Redesigning a minibinder for a bacterial nucleotidyltransferase domain protein

The target is a bacterial polymerase beta nucleotidyltransferase domain-containing protein.

Target sequence: MTAKAYRLEPSLIDAIMRVLAADPRVVFAYLYGSMQTEGHGRDVDIAVYPVDHVDGNLVALDLKIALYHETGMPADVFDVRPIREVLASGDIFGLLYLKKVLEGGRLLVDKDPEVLAAFLERYGFRYRECAGMIQEVLA

Starting binder: MKKKLYKEFDKVKRNFKKQYKQIREKYDEYKEQNDDDDDEEVFKALERQLKREYKRFKELFQALIDLLEKQ

Co-folded model of the target and the binder:
């Protein structure tokens, strides 16, 4: 009937961090969405930045399976999305999605601070470009 | 205008098809390694999640088309 809601318990955070840390294809990752902002929700939203030259969708799939095994929670509770290519396309929808992730989210894993810093710099630059255009259209 | 939008829709549709194939291939790999009934439920849940995402995408795409046709 009603989908089960989960709480962001310390043991859940620890399990998610262990799974992300263990996967060598993961460079950094954020928890976002209602689980992060409200401490509870029906989904666990995770944004993952994978290494280059891997299939991000396959990394996300493998992570959902690993999270099921680590937590016992159904794999489809975890909404895992690869974010490496979002800035490359440069569209406004991708930037609004990243705003939700980066400004509302929580950094869970950071295996390469220089890669993360470069990504945030690119995001900031692209967002400023698009925000100006968005305000002009809405005015 | 609409032709560009349909072209982008086809790209997203191909990506969903690829993800369905990846789920199936992963299940086949697990089944080859063991016969755990729990594995079947996991892959069914992942398939349902992807179907829900695709349904939402189709609904959003149709809503955008309807909006453009009201112009």
């Amino acid at each position: 009937m009603t989908a089960k809601a989960y709480r962001l318990e310390p043991s859940l955070i620890d399990a998610i961090m262990r799974v992300l840390a263990a996967d060598p294809r993961v460079v950094f990752a954020y928890l976002y969405g209602s689980m992060q902002t409200e401490g509870h929700g029906r989904d666990v939203d995770i944004a993952v930045y994978p290494v280059d030259h891997v299939d991000g969708n396959l990394v996300a799939l493998d992570l959902k399976i690993a999270l099921y095994h680590e937590t016992g929670m159904p794999a489809d509770v975890f909404d895992v999305r690869p974010i490496r290519e979002v800035l490359a396309s440069g569209d406004i929808f991708g930037l609004l999605y990243l705003k939700k992730v980066l400004e509302g989210g929580r950094l869970l894993v950071d295996k390469d601070p220089e890669v993360l810093a470069a990504f945030l710099e690119r995001y900031g630059f692209r967002y400023r470009e698009c925000a100006g255009m968005i305000q002009e259209v809405l005015a | 205008m609409k032709k560009k939008l349909y072209k982008e829709f086809d790209k997203v549709k191909r990506n969903f098809k690829k993800q369905y194939k990846q789920i199936r291939e992963k299940y086949d790999e697990y089944k080859e390694q063991n016969d755990d009934d729990d594995d079947e439920e996991v892959f069914k849940a992942l398939e349902r999640q992807l179907k829900r995402e695709y349904k939402r995408f189709k609904e959003l795409f149709q809503a955008l088309i309807d909006l453009l046709e009201k112009q």

All the structures and binding outcomes here are computed predictions, not measurements.

The first candidate carries Glu8Gln/Val12Ile/Phe57Ala, at three binder positions with no steady hold on the target. With these mutations in place, the binder is predicted to outbind the starting design, and it becomes the baseline. Gln8 hydrogen bonds to the backbone of the target's Gly90 and Ile92 and rests against Asp91 and Phe93. The binder's Ile12, Phe9 and Leu60 also settle against that phenylalanine, while Ala57 only grazes it. Burying the aromatic ring probably helps, though no one mutation can take the credit.

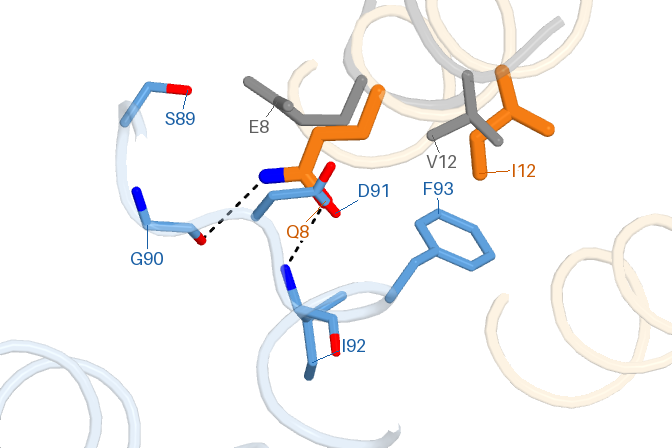
Glu8Gln and Val12Ile near the target's Gly90 to Phe93, with the old binder laid onto the new pose, old side chains in gray, new ones in orange and target residues in blue. Here and below, any dashes link polar atoms that lie close in one sampled model; the discussion ignores those that don't recur across predictions.

Next is Glu53Gln. The binder's glutamate lies against the target's Arg81, close to the negative charge of Asp79. Computationally, the mutant binds more favorably than the baseline, and the mutation is kept. Gln53 stays against Arg81 and now hydrogen bonds to Asp79. An amide of nearly the same shape seems to turn a repulsion into an attraction.

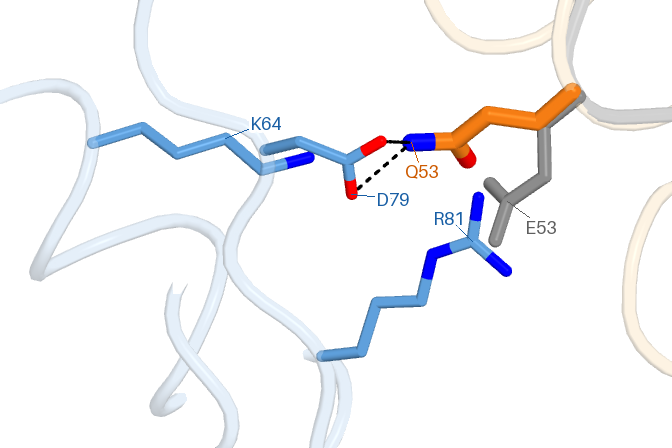
Glu53Gln with the target's Lys64, Asp79 and Arg81.

Lys26Phe/Gln49His/Leu60His/Phe61Tyr spans both binder helices. Lys26 touches the target's Leu61 and forms a salt bridge with Asp62, while Gln49 hydrogen bonds to the target's Lys64 and the backbone of Asp76 and Phe78. The binder's Leu60 and Phe61 both meet the target's Phe93. The predicted effect on binding is strongly negative, and the baseline stands. No reliable pose emerges, so there are no new contacts to read. Disturbing polar anchors and hydrophobic packing together may simply be too much.

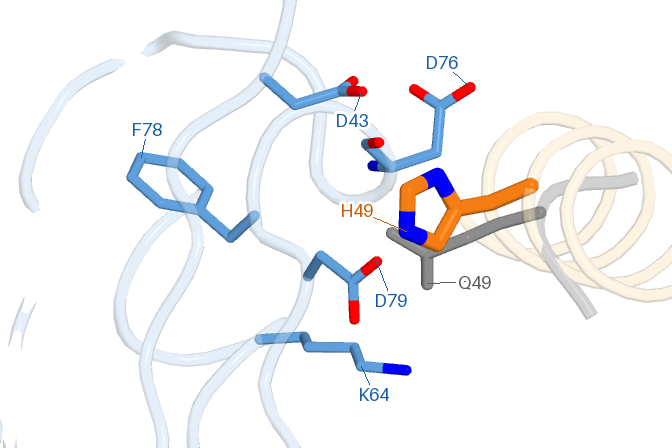
Gln49His, laid onto the baseline's pose, near the target's Lys64, Asp76, Phe78 and Asp79.

Val42Met/Ala45Gly/Ala63Lys/Leu67Ile runs along the second helix. Val42 touches the target's Tyr68, Ala45 its Asp76, and Leu67 its Glu136 and Val137, while Ala63 has no regular partner. Relative to the baseline, this set is likely beneficial for binding, and all four mutations carry forward. Met42 reaches the target's Ile65 and Ala75 as well as Tyr68, and Lys63 hydrogen bonds to the backbone of Val137. Ile67 keeps the leucine's partners, and the binder's Leu64 picks up the target's Ile92 and Met133. Gly45 hardly meets the target's Asp76, and the binder's Arg52 loses its salt bridge there, but broader packing at both ends of the helix plausibly outweighs that.

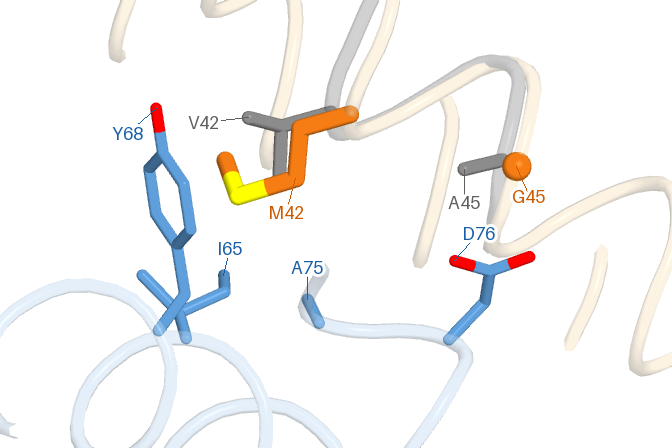
Val42Met and Ala45Gly with the target's Ile65, Tyr68, Ala75 and Asp76.

Lys18Leu replaces a binder lysine that forms a salt bridge with the target's Asp55. For this variant, binding probably stays about the same, and the lysine is retained. Leu18 finds no lasting contact. The bridge apparently contributes little, as is common for charge pairs exposed to water.

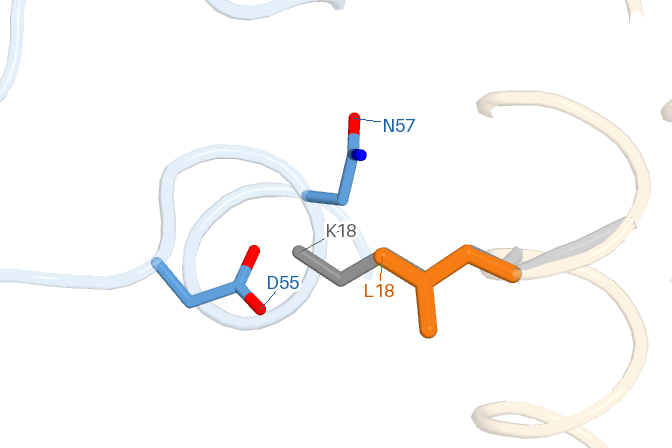
Lys18Leu with the target's Asp55 and Asn57.

The next candidate is Gln8Ile/Met42Gln/Phe43His/Leu60Lys. In the baseline, Gln8 bonds to the backbone of the target's Gly90, Met42 and Phe43 share its Ile65, and Leu60 covers its Phe93 and Leu96. With these mutations, the binder is predicted to fall far short of the baseline. Ile8 still touches Phe93 but has no side-chain group for hydrogen bonding. Gln42 gains a backbone bond to the target's Ala75 but leaves Ile65, which His43 only brushes, and Lys60 disengages. Putting polar side chains on two hydrophobic patches is a likely cause.

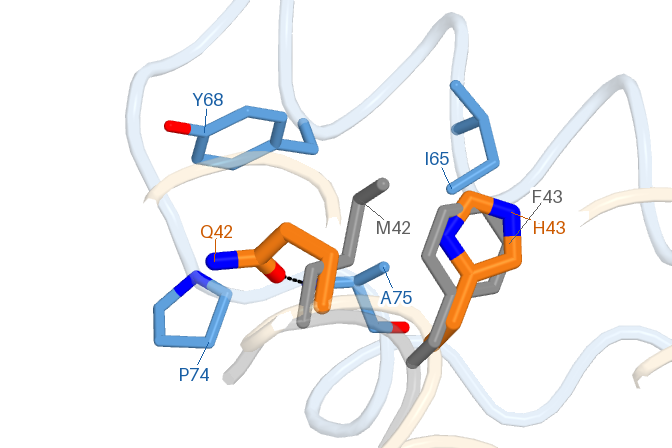
Met42Gln and Phe43His with the target's Ile65, Tyr68 and Ala75.

In Leu5Val/Gln8Thr/Gln19Phe/Leu46Trp, Gln8 is again replaced. Of the other binder residues, Leu5 skims the target's Ile92 and Phe93, Gln19 rests on its Asn57, and Leu46 sits against its Lys64, Ala75 and Asp76. In the model, the candidate binds unfavorably compared with the baseline. Val5 and Thr8 touch Phe93, though the Gly90 bond is gone. Phe19 and Trp46 both reach the target's Leu61, and Trp46 adds Ile65, but the binder's Met42 and Phe43 lose that isoleucine. The large ring may be crowding out its neighbors.

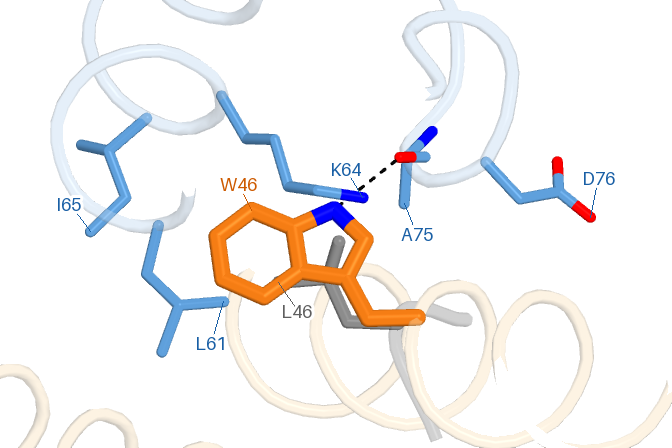
Leu46Trp with the target's Leu61, Lys64, Ile65, Ala75 and Asp76.

Asn15Tyr/Phe43Tyr/Leu46Ile/Gln49Leu alters the middle of the interface. Asn15 hydrogen bonds to the target's Asn57, Phe43 touches its Ile65, and Leu46 and Gln49 both meet its Lys64 and Asp76. The computed effect on binding is sharply negative. Tyr15 and Tyr43 stay beside the same partners, and Ile46 trades Asp76 for the target's Leu61. Neither Tyr15 nor Leu49 keeps the old hydrogen bonds. Leaving those polar target groups unpaired could be costly, and new salt bridges from the binder's Arg48 and Arg52 do not rescue the design.

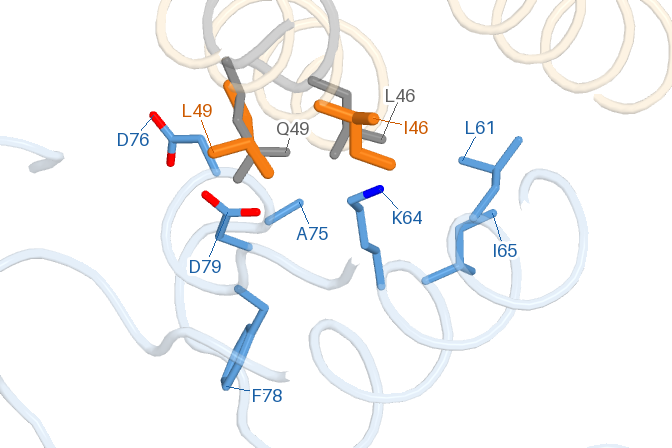
Gln49Leu and Leu46Ile with the target's Leu61, Lys64, Asp76, Phe78 and Asp79.

Lys21Arg/Leu46Ile/Gln49Asn revisits the pair facing the target's Lys64 and Asp76, and also changes Lys21, which has no stable contact. The combination is likely neutral for binding, so the baseline stays. Arg21 remains unengaged, Ile46 touches the target's Leu61 and Lys64, and the binder's Arg48 and Arg52 again form salt bridges. Asn49 loses the bond to Lys64 but keeps those to the backbone of the target's Asp76 and Phe78. The contrast with the previous candidate suggests that isoleucine is tolerable at 46 and that the backbone bonds matter, although other mutations differ too.

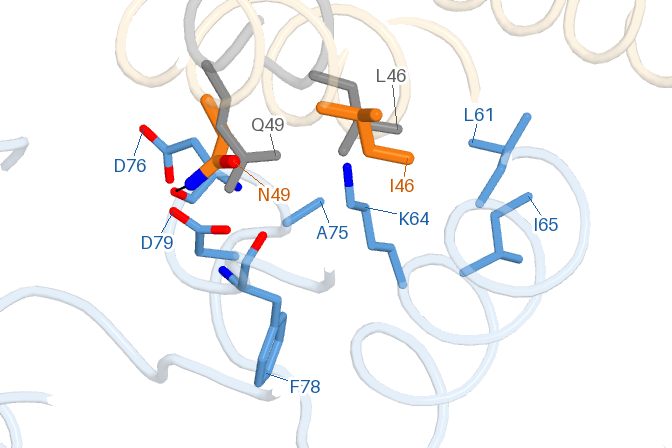
Gln49Asn and Leu46Ile with the target's Leu61, Lys64, Asp76, Phe78 and Asp79.

Leu5Met/Gln8Arg/Leu60Met changes three binder residues around the target's Phe93. Leu5 grazes the ring, Gln8 meets it while bonding to Gly90, and Leu60 spans it and Leu96. For this variant, predicted binding deteriorates. All three new side chains touch Phe93, and Arg8 forms a salt bridge with the target's Asp91. However, the Gly90 bond disappears, Met60 misses Leu96, and the binder's Leu64 loses the target's Met133. The added charge pair seems a poor exchange for that fit.

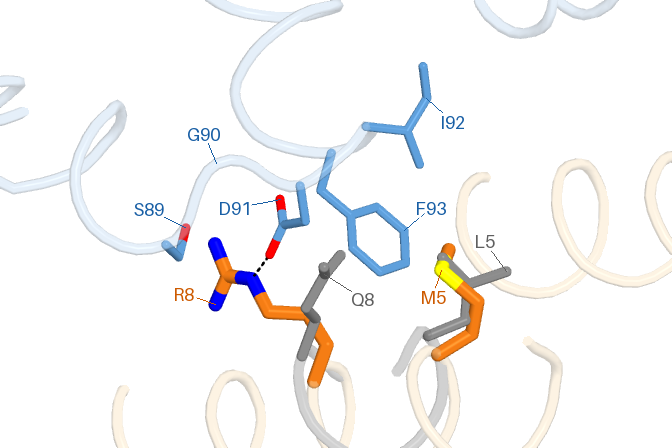
Gln8Arg and Leu5Met with the target's Gly90, Asp91, Ile92 and Phe93.

Gln19Phe is now tried alone, replacing the glutamine that rests on the target's Asn57. With it in place, the binder is predicted to match the baseline, which is retained. Phe19 extends to the target's Leu61, and the binder's Gln22 gains a hydrogen bond to Asn57, without evident benefit. This suggests that the earlier four-mutation candidate containing Phe19 suffered from its other changes.

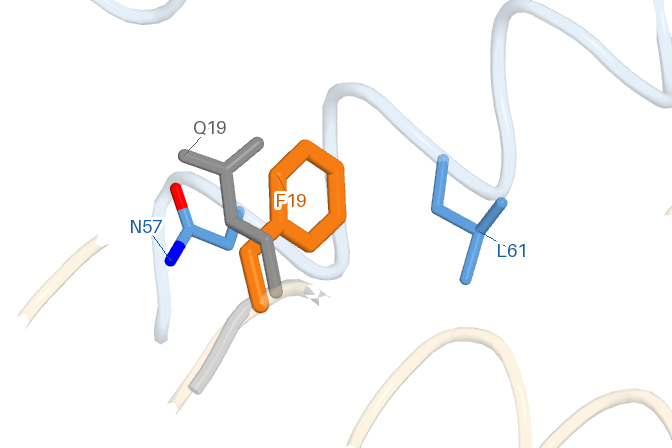
Gln19Phe with the target's Asn57 and Leu61.

Phe61Tyr adds a hydroxyl to a binder ring that lies against the target's Phe93. Computationally, the mutant binds less well than the baseline. Tyr61 keeps the contact, but the binder's Gln8, Phe9 and Ile12 all lose theirs with Phe93. The cluster appears to have little room for an extra polar group.

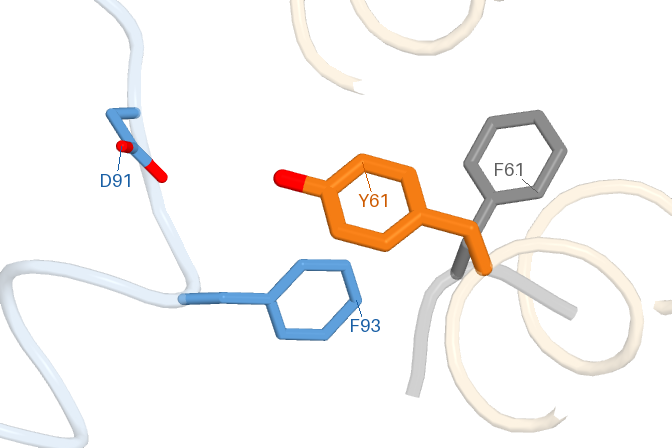
Phe61Tyr with the target's Asp91 and Phe93.

Leu46His swaps the leucine beside the target's Lys64, Ala75 and Asp76. Its modelled effect on binding is negative. His46 touches the target's Leu61, Lys64 and Ala75, while the binder's Arg48 and Arg52 pair with Asp76. The contacts alone don't explain the decline, but a flat, polar ring may suit this largely hydrophobic spot less well than leucine or isoleucine.

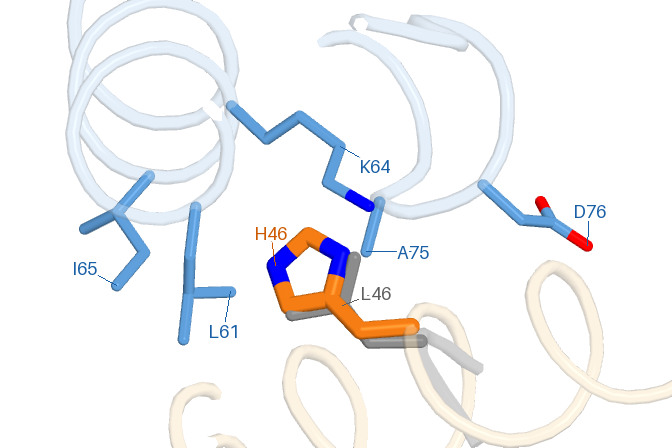
Leu46His with the target's Leu61, Lys64, Ala75 and Asp76.

Gln8Trp/Asn15His/Gln53Met replaces three binder amides, which hydrogen bond to the target's Gly90, Asn57 and Asp79 respectively. Relative to the baseline, this is likely very detrimental to binding. Trp8 has no steady partner, His15 barely reaches Asn57, and Met53 only skims the target's Arg81. The binder's Phe9 and Ile12 also come off the target's Phe93. Losing the hydrogen bonds and loosening that cluster probably both contribute.

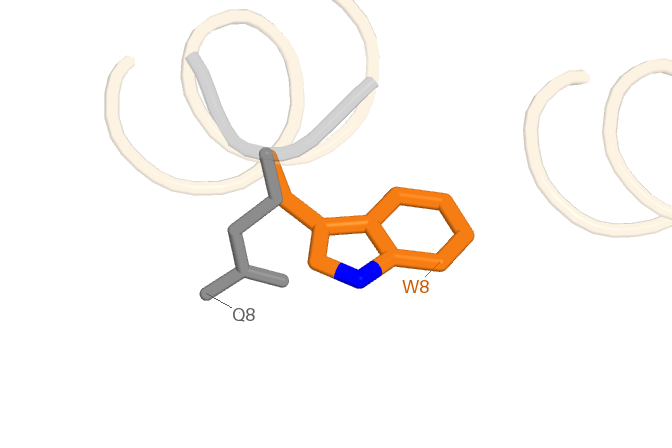
Gln8Trp, with the old binder laid onto the new pose and no target residue close enough to draw.

Next comes Leu5Gln/Leu46Ala/Leu68Phe. Leu5 lightly touches the target's Ile92 and Phe93, Leu46 meets its Lys64, Ala75 and Asp76, and Leu68 lies on its Met133. For this variant, binding probably deteriorates a great deal. Gln5 and Phe68 keep much the same contacts, but Ala46 reaches only Lys64, and the binder's Gln8 loses its bond to the target's Gly90. A gap left by the small alanine is a plausible cause, though it is not tested alone.

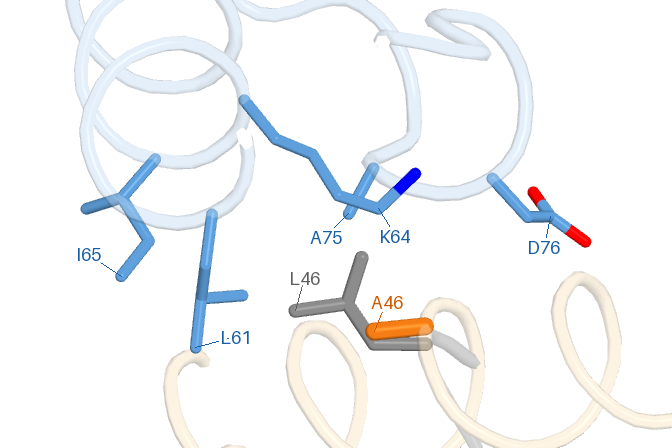
Leu46Ala with the target's Leu61, Lys64, Ile65, Ala75 and Asp76.

In Gln8Trp/Lys18Tyr/Ile67Asn, the original residues engage the target at Gly90 and Phe93, at Asp55, and at Glu136 and Val137, respectively. With these mutations, the binder is expected to underperform the baseline. Tyr18 hydrogen bonds to Asp55, but Asn67 loses touch with the target. Trp8 reaches Phe93 this time, yet the binder's Phe9 and Ile12 again leave it. That repeated loss hints that tryptophan is too bulky at position 8.

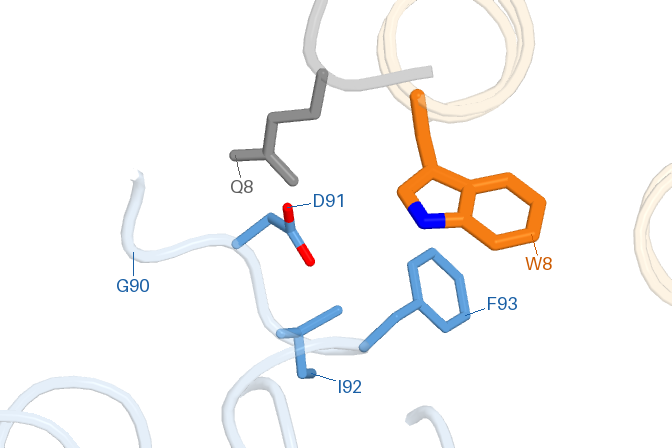
Gln8Trp with the target's Gly90, Asp91, Ile92 and Phe93.

Leu5Glu/Tyr30Asp/Lys63Arg/Leu64Ala mixes light and extensive contacts. Leu5 brushes the target's Ile92 and Phe93, and Tyr30 its Ile65 and His69. Lys63 bonds to the backbone of the target's Val137, and Leu64 nestles among its Ile92, Phe93, Met133 and Val137. Computationally, this candidate compares unfavorably with the baseline in binding. None of the new residues holds a contact, and the binder's Gln8 and Phe9 slip off Phe93. Shortening Leu64 may remove a support for that whole end of the interface.

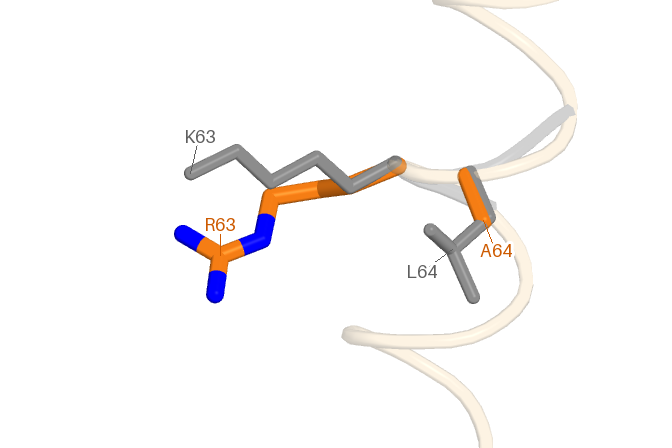
Leu64Ala and Lys63Arg, with the old binder laid onto the new pose and no target residue close enough to draw.

Tyr30Phe takes the hydroxyl off a binder ring that just reaches the target's Ile65 and His69. The predicted effect on binding is neutral, and the tyrosine stays. Phe30 sits more firmly against Ile65, but this peripheral contact seems to count for little.

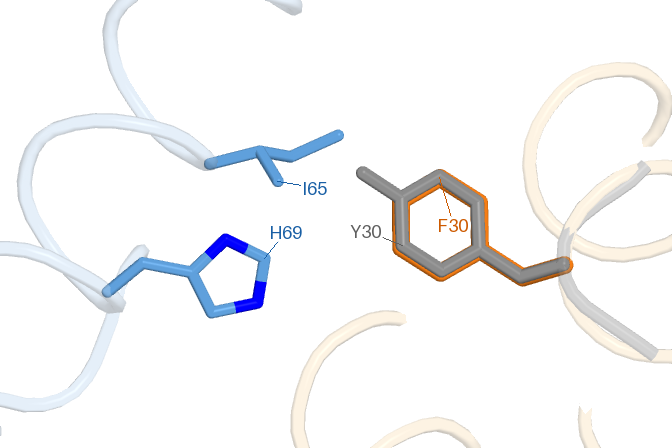
Tyr30Phe with the target's Ile65 and His69.

The best design therefore combines Glu8Gln/Val12Ile/Phe57Ala, Glu53Gln and Val42Met/Ala45Gly/Ala63Lys/Leu67Ile. It is predicted to bind far better than the starting binder, with a confidently modelled interface.

Final binder: MKKKLYKQFDKIKRNFKKQYKQIREKYDEYKEQNDDDDDEEMFKGLERQLKRQYKRAKELFQKLIDILEKQ

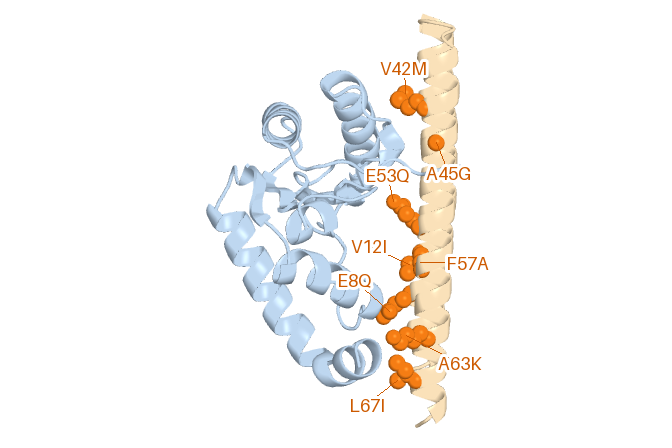
The final complex, with the target in pale blue, the binder in pale orange and the side chains that differ from the start as orange spheres.

The predictions favor a binder that covers two hydrophobic patches. One centers on the target's Phe93 and extends to Ile92, Leu96, Met133 and Val137. It takes closely fitted nonpolar side chains, here the binder's Phe9, Ile12, Leu60, Phe61, Leu64, Ile67 and Leu68. The other runs across the target's Leu61, Ile65, Tyr68 and Ala75 and is served by the binder's Ile23, Met42, Phe43 and a medium-sized aliphatic residue at 46.

Around these patches, the predictions favor neutral amides on the binder: Gln8 for the backbone of the target's Gly90, Asn15 for its Asn57, glutamine or asparagine at 49 for the backbone of its Asp76 and Phe78, and Gln53 for its Asp79. Binder positions 18, 19 and 30 look more forgiving.

Single mutations give the clearest warnings, arguing against glutamate at binder position 53, tyrosine at 61 and histidine at 46. Combined mutations also point away from tryptophan at 8 or 46, alanine at 46 or 64, and polar residues at 60. Throughout, added salt bridges appear to be no substitute for snug packing and well-placed hydrogen bonds.